A binder for this site on a LytTR family DNA-binding domain-containing protein from Lachnospiraceae has to suit two kinds of chemistry at once. Aromatic and aliphatic side chains offer surface to bury, but they lie among acidic groups that are costly to take out of water. Every structure and outcome described here is computed, and none is measured.

Target sequence: MEDILFIDSVDGKTFLYCSNEVYEYKDTLSSLEQMLLYTSFVRISKNCIMNLNELRSVRSYLNHRMEATMKNGEKLIVSRGYIDHLKKKLGE

Starting minibinder, 65 residues: QAWLAALSPARRRIVRRAERAGGLRSPNDPASQERMRELFVRIFPELPPEQFERNYRRLLRKLRQ

Co-folded model of the target and the binder:
């Protein structure tokens, strides 16, 4: 069984993304963020929570954002307002 | 189907890959709910005991809906 790479919301629905599986979770992204406090999961934008244990690398990206590359090659955008939060979690 | 149309191109690509691998899961399927429970339980052991207990109770409540 593969681990969750990231969690994303779209059109009011929340989805868990694994490498080869996608699940709908019937609750909000904010509720999941609270349930996942003190784990490897970190909010990286209004609509996305990323699993640091599945992160390969990050780099600077356009418009004061960052691009995260996951272990499976998928790329996620860290929004400007979430960069300090991510940096704090990475320094832990 | 409607949520598929709302996905960004990048997310749609991931979903199509999962679909080809047989991993696009129905949200109300009991087997999918059990798989989600297993996924979250693997995360919770990292938590302090008080947080683990709260998260587990919350998870069980949500999956039974």
């Amino acid at each position: 069984m593969e681990d969750i790479l990231f969690i994303d919301s779209v059109d009011g629905k929340t989805f868990l993304y694994c490498s080869n599986e996608v699940y709908e979770y019937k609750d909000t992204l904010s509720s999941l963020e609270q349930m996942l406090l003190y784990t490897s999961f970190v909010r990286i934008s209004k609509n996305c929570i990323m699993n640091l244990n599945e992160l390969r690398s990050v780099r600077s990206y356009l418009n004061h954002r960052m691009e995260a590359t996951m272990k499976n090659g998928e790329k996620l955008i860290v929004s400007r307002g979430y960069i300090d939060h991510l940096k704090k979690k990475l320094g832990e | 189907q409607a949520w598929l149309a709302a996905l960004s191109p990048a997310r749609r690509r991931i979903v199509r890959r999962a679909e080809r691998a047989g991993g696009l899961r129905s949200p109300n399927d009991p087997a999918s709910q059990e798989r989600m429970r297993e996924l979250f339980v693997r995360i919770f052991p990292e938590l302090p005991p008080e947080q683990f207990e709260r998260n587990y109770r919350r998870l069980l409540r949500k999956l039974r809906q």

In the starting model, the binder's first two helices lie against the target strands carrying F6, F15 and Y17. The following loop makes backbone hydrogen bonds with target V22. Helix 3 covers a nonpolar patch around target I4, L16, Y23 and L36, while helix 4 passes target M35 and D27. Each variant is compared with the parent sequence, meaning the best design so far.

The R11Y+R42H variant is predicted to bind the target far worse. In the parent, R11 on helix 2 forms a salt bridge with target D8 and lies against F6 and Y17, while R42 on helix 3 pairs with target D3. Neither replacement offers a dependable positive charge, but the variant cannot be placed reliably on the target, and the damage cannot be assigned to either substitution.

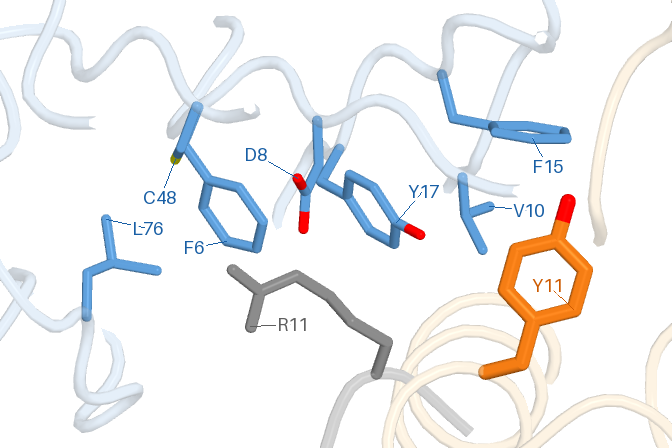
R11Y is laid onto the parent's pose near target F6, D8 and Y17, with the old side chain gray, the new one orange and target residues blue. Throughout, dashed lines are the polar contacts of just the one model drawn; the text follows the consensus of the predictions, so the two can differ.

Adding L39N to the binder is expected to make binding much weaker. From helix 3, L39 reaches target M1, D3, I4, C18 and Y23, and with asparagine there, no convincing bound arrangement emerges. The two side chains are similar in size, so the likely trouble is a polar amide in a largely nonpolar setting.

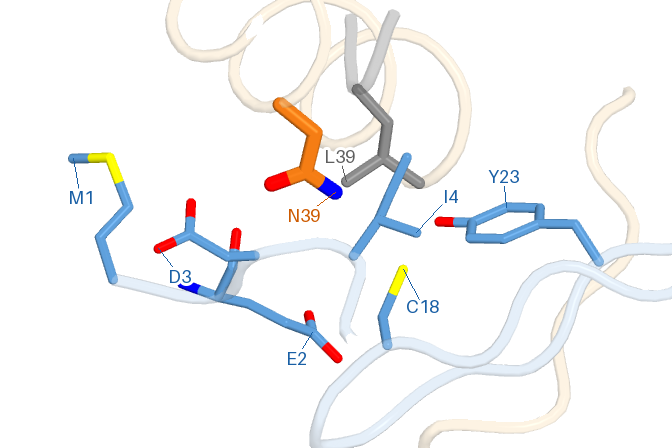
L39N is shown with target M1, I4, C18 and Y23.

Next is P45S+R58E, modelled as far tighter than the parent sequence. Binder position 45 has no consistent target contact in either form. On helix 4, E58 rests on target M35 as arginine did, although it brings a like charge near target D27, and binder F40 loses its contact with M35. These contacts do not explain the gain. Less positive charge may suit an acidic target, or serine may ease the local backbone. Both substitutions are carried forward.

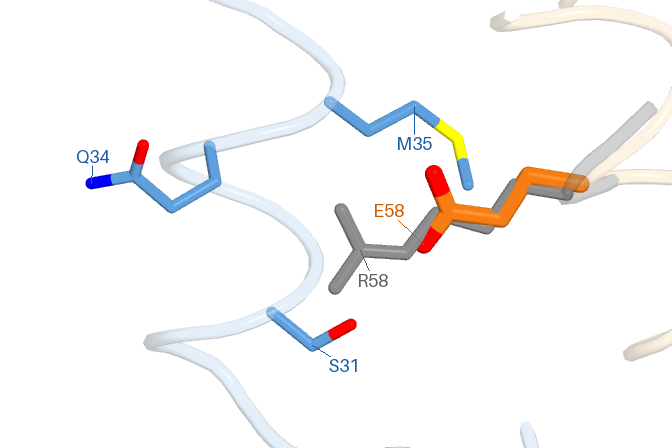
R58E is shown beside target S31, Q34 and M35.

The L24A+L39A variant binds worse in the prediction. Binder A24 gives up leucine's contact with target V22, and A39 retains target I4 but loses M1, C18 and Y23. The binder loop also rearranges: G23 and R25 lose their backbone hydrogen bonds to target V22, while P27 gains one to target E24. Either shortened side chain could be responsible.

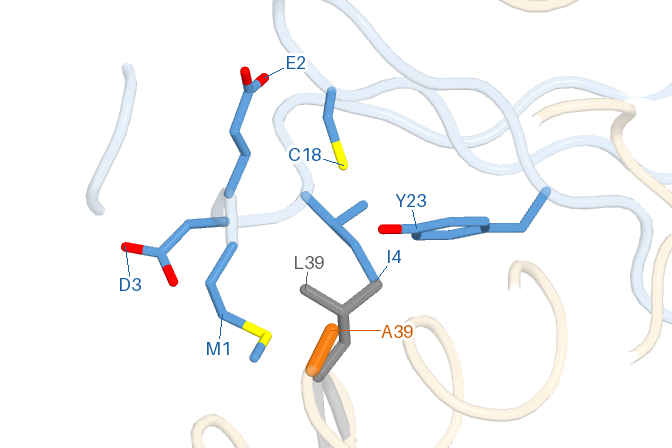
L39A is shown with target M1, I4, C18 and Y23.

Introducing A2G+K62R is predicted to weaken binding. Binder position 2 only grazes target D11 either way. R62 keeps lysine's salt bridge with target D27, but trades contact with target Y25 for a hydrogen bond to S31. Although binder F40 and Q51 gain contacts, losing the tyrosine contact or loosening helix 1 with glycine may cost more.

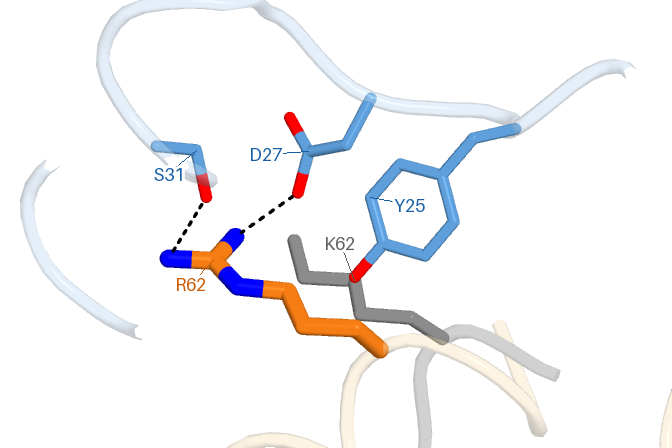
K62R is shown among target Y25, D27 and S31.

For P27G+L39R, computed binding is far looser than the parent's. Binder P27 normally leans on target E24 and K26, and L39 covers the patch around target I4 and Y23. The variant has no trustworthy placement. Glycine may make the loop too flexible, while arginine, like asparagine before it, probably suits that patch poorly.

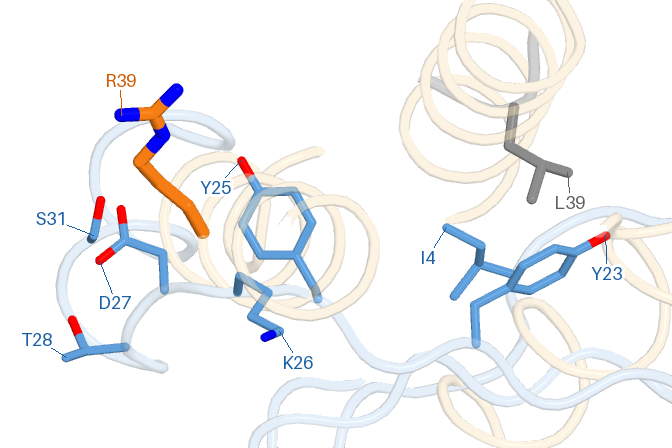
L39R is laid onto the parent's pose, with target I4, Y23, Y25 and K26 among the residues drawn.

The L39M+F40L variant is predicted to bind about equally well. M39 preserves leucine's contacts with target M1, I4, C18 and Y23, consistent with a need for nonpolar bulk. Binder F40 sits against target L16, Y25, L32 and L36, whereas L40 merely brushes I4, Y25 and L36. The contacts do not show why this thinner packing is tolerated. The parent sequence stays.

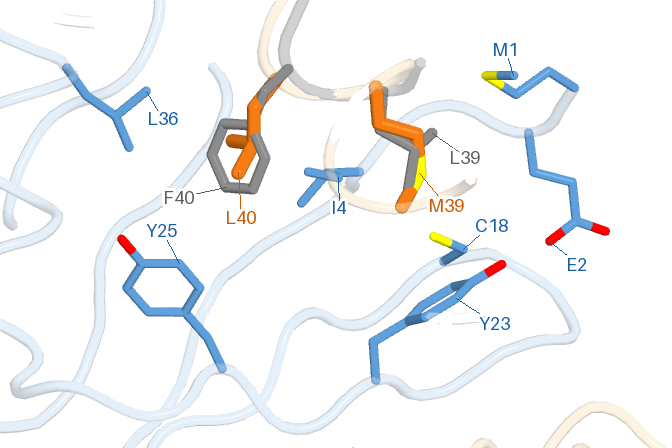
L39M+F40L is shown with target I4, C18, Y23, Y25 and L36.

Adding R42E is expected to make binding tighter. Arginine touches target M1 and forms a salt bridge with D3, while glutamate has no lasting target contact. Elsewhere, binder W3 gains target D11 and binder A18 loses target E21. An exposed salt bridge can be worth little once the cost of shedding water is paid, and glutamate might favor the binder's own helix, but the contacts give no clear cause. R42E joins the parent sequence.

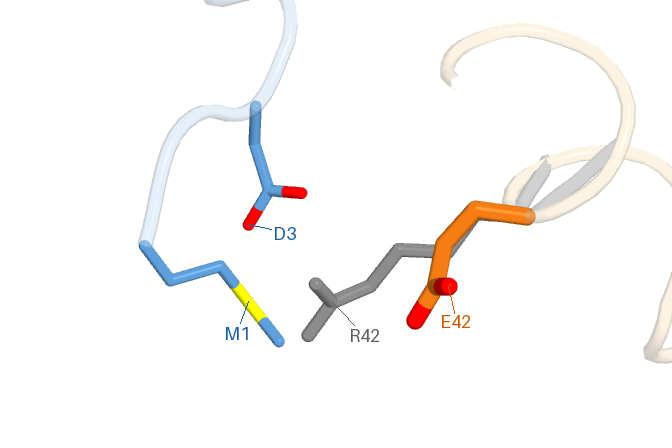
R42E is shown near target M1 and D3.

The A2P+A21S variant binds the target better, according to the model. P2 skims target D11 just as alanine did, and S21 comes into marginal contact with target N20. Such small interface changes hardly account for the result. Proline is often comfortable at the start of a helix and may steady this one, though neither substitution is tested alone. Both are kept.

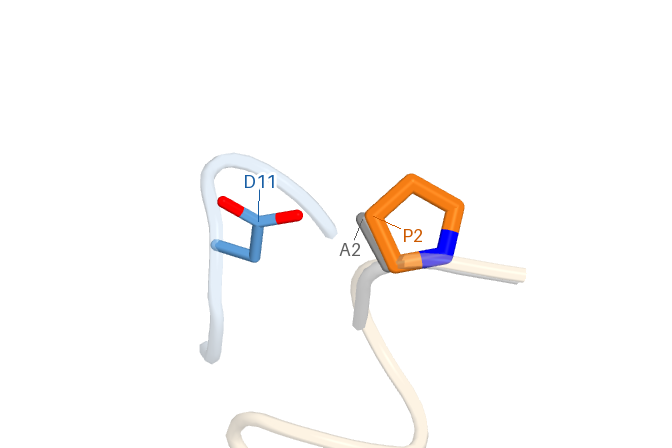
A2P is shown beside target D11.

Introducing K62A should leave predicted binding about the same. Alanine still touches target Y25 but cannot form lysine's salt bridge with target D27. That charge pair near the end of helix 4 therefore seems to contribute little overall. The parent retains K62.

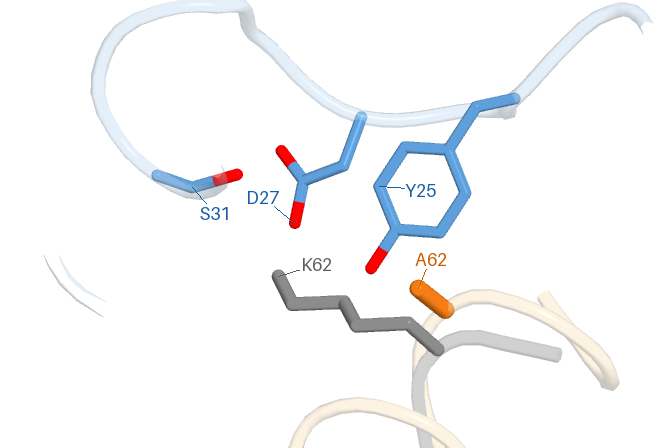
K62A is shown with target Y25, D27 and S31.

With R35E+E58Q, modelled binding is probably indistinguishable from the parent's. E35 on helix 3 keeps arginine's contact with target Y23 and adds a hydrogen bond to it. Q58 stays on target M35 and removes the like charge near D27. However, binder R25 loses its salt bridge to target E21, and binder S32 leaves target Y23. Gains and losses may cancel, and neither substitution is kept.

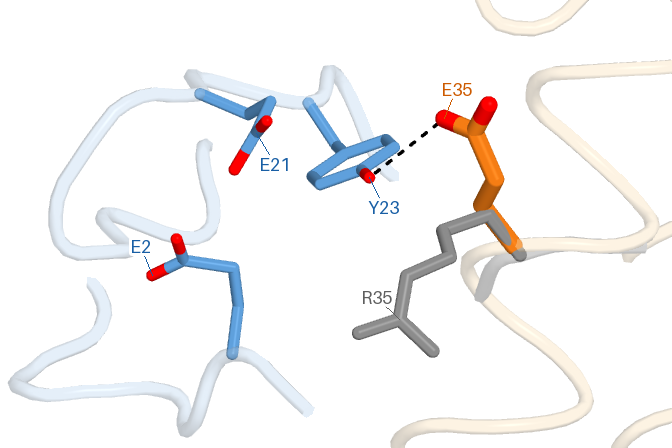
R35E is shown with target E2, E21 and Y23.

The L24N+R35K variant is predicted to bind far worse. K35 preserves both the positive charge and the contact with target Y23. N24 loses target V22, and the backbone hydrogen bonds from binder G23 and R25 to V22 disappear, as they did in the variant containing L24A. This repetition suggests that leucine holds the loop against the strand, although neither variant isolates it.

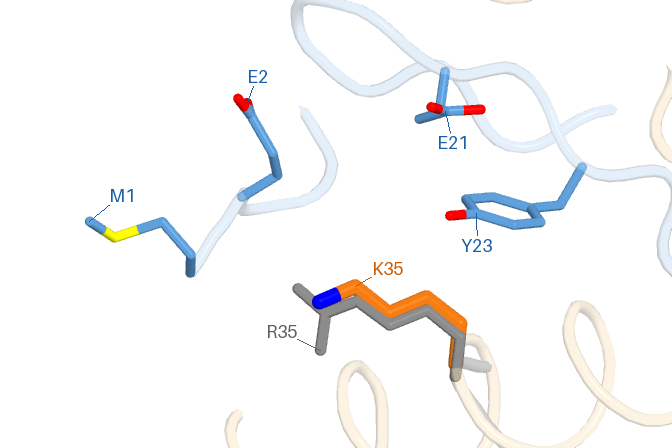
R35K is shown near target M1, E2, E21 and Y23.

Adding W3T+G23M is expected to weaken binding greatly. On helix 1, W3 spreads across target D11, K13 and F15, whereas threonine finds no stable partner. M23 keeps the backbone hydrogen bond to target V22 and adds contacts with N20 and E21, but binder R11 loses target Y17 and a salt bridge to E74. Removing the broad indole ring is a plausible cause, as is replacing a flexible loop glycine.

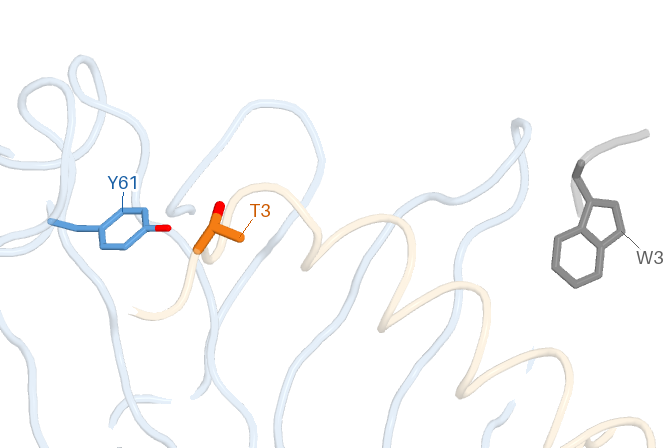
W3T is shown with the old binder laid onto the new pose and target Y61 drawn.

For L7F+Q51W, the prediction is much looser binding than the parent's. F7 keeps leucine's contact with target V10 and reaches F15, while W51 settles on target Y38, which glutamine scarcely meets. Meanwhile, binder W3 loses target K13. The new ring at position 7 may crowd W3, but the contacts alone do not explain so large a decline.

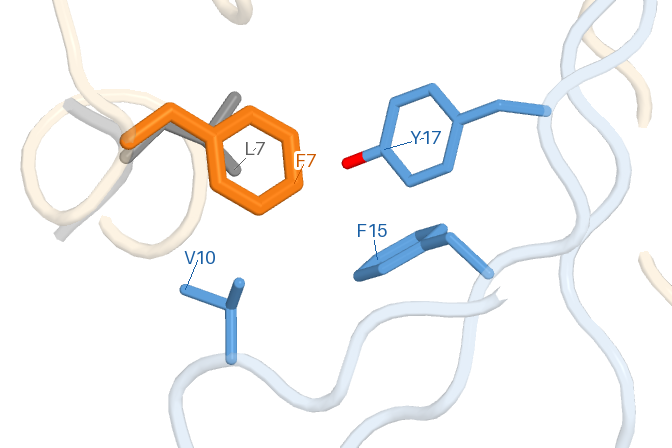
L7F is shown against target V10, F15 and Y17.

The W3H+M36R variant is computed to bind far worse. Histidine offers a smaller, more polar ring to target D11, K13 and F15, and arginine puts a charge where binder M36 lies on target L16 and Y23. Both could be harmful, and there is no reliable bound model to help distinguish them.

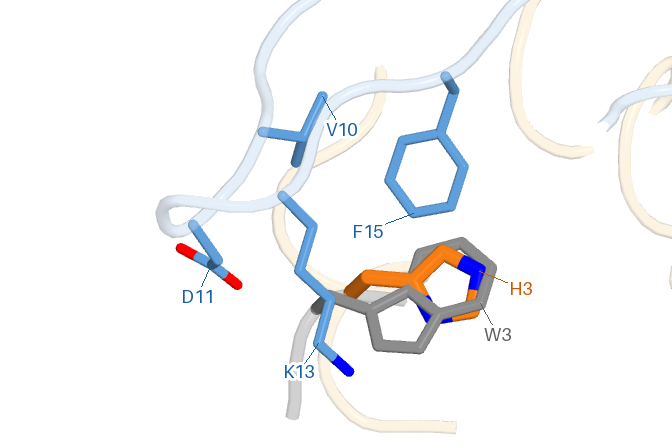
W3H is shown with target V10, D11, K13 and F15.

Introducing E42P+E58W is predicted to make binding much weaker. Binder position 42 remains at the fringe of target M1. W58 keeps target M35, adds Q34 and removes the like charge near D27, while binder R35 gains a salt bridge to target E21. These changes look favorable, so the cost may lie within the binder, where proline could disrupt the backbone hydrogen bonding of helix 3.

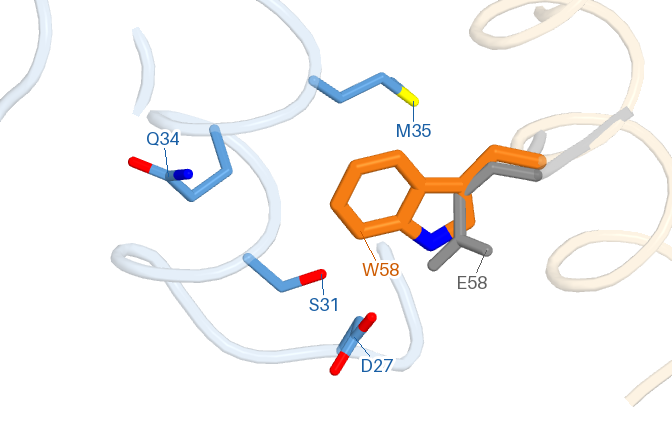
E58W is shown with target D27, S31, Q34 and M35.

The W3Y+V15L variant is expected to bind far worse. L15 on helix 2 keeps valine's contact with target Y17 and adds V22. Y3, however, only brushes target D11 and loses K13 and F15. Every variant replacing W3 has fared badly, suggesting that tryptophan's size and shape matter, though each also carries a second substitution.

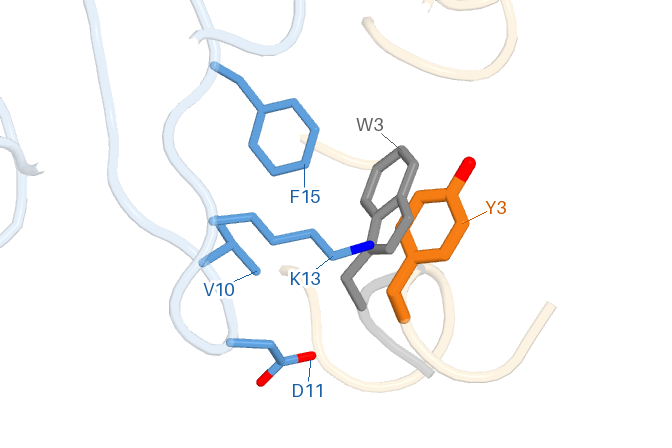
W3Y is shown with target V10, D11, K13 and F15.

Adding I43L weakens predicted binding. On helix 3, isoleucine touches target T39 and F41, but leucine keeps only F41, and binder L47 loses target T39 too. Because these side chains are isomers, the difference probably comes from how their branching fits the surface.

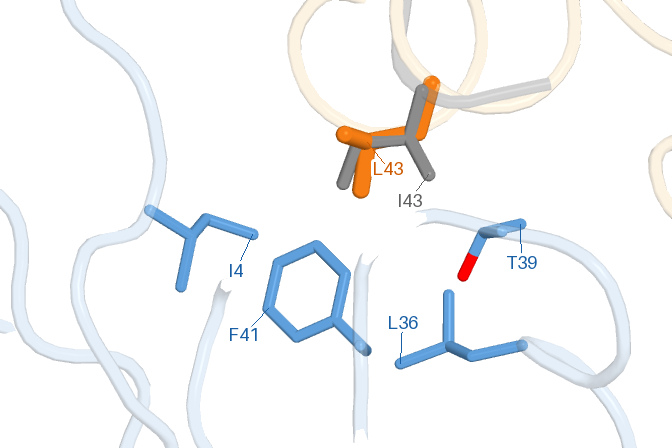
I43L is shown among target I4, L36, T39 and F41.

The best design overall carries A2P+A21S+R42E+P45S+R58E and is predicted to bind far better than the start, with a confidently modelled interface.

Final sequence: QPWLAALSPARRRIVRRAERSGGLRSPNDPASQERMRELFVEIFSELPPEQFERNYRELLRKLRQ

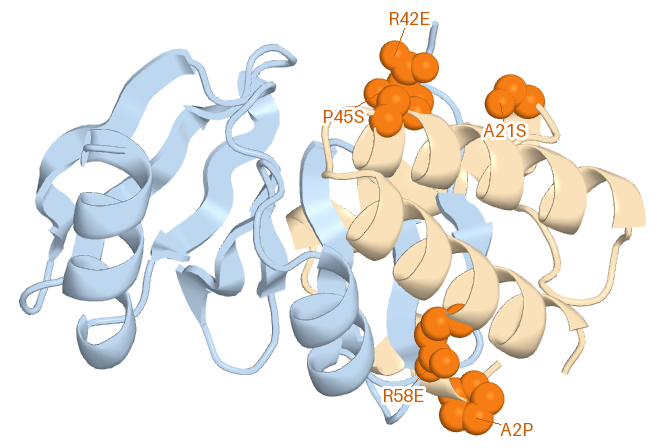
The final complex is shown with the target pale blue, the binder pale orange and side chains that differ from the start as orange spheres.

The predictions favor a binder that preserves closely fitted nonpolar contacts. On helix 3, that means leucine or probably methionine at 39 against target I4 and Y23, and isoleucine at 43 against target T39 and F41. The nonpolar binder residues M36 and F40 complete this face, with leucine tolerated at 40 alongside L39M. Paired substitutions also point to tryptophan at 3 over target K13 and F15, and to leucine at 24 supporting the loop's backbone hydrogen bonds to target V22. Binder R11, paired with target D8 and E74, appears worth retaining, while the salt bridge from K62 seems dispensable.

The predicted gains come from the margins of the interface. Glutamate is favored over arginine at binder position 42, and the pairs P45S+R58E and A2P+A21S help without adding much contact. The predictions argue against polar or very small side chains at 24 and 39, smaller replacements for W3 and, less certainly, a charge at 36, proline at 42 or bulky aromatics at 7, 51 and 58, even when those rings touch more of the target.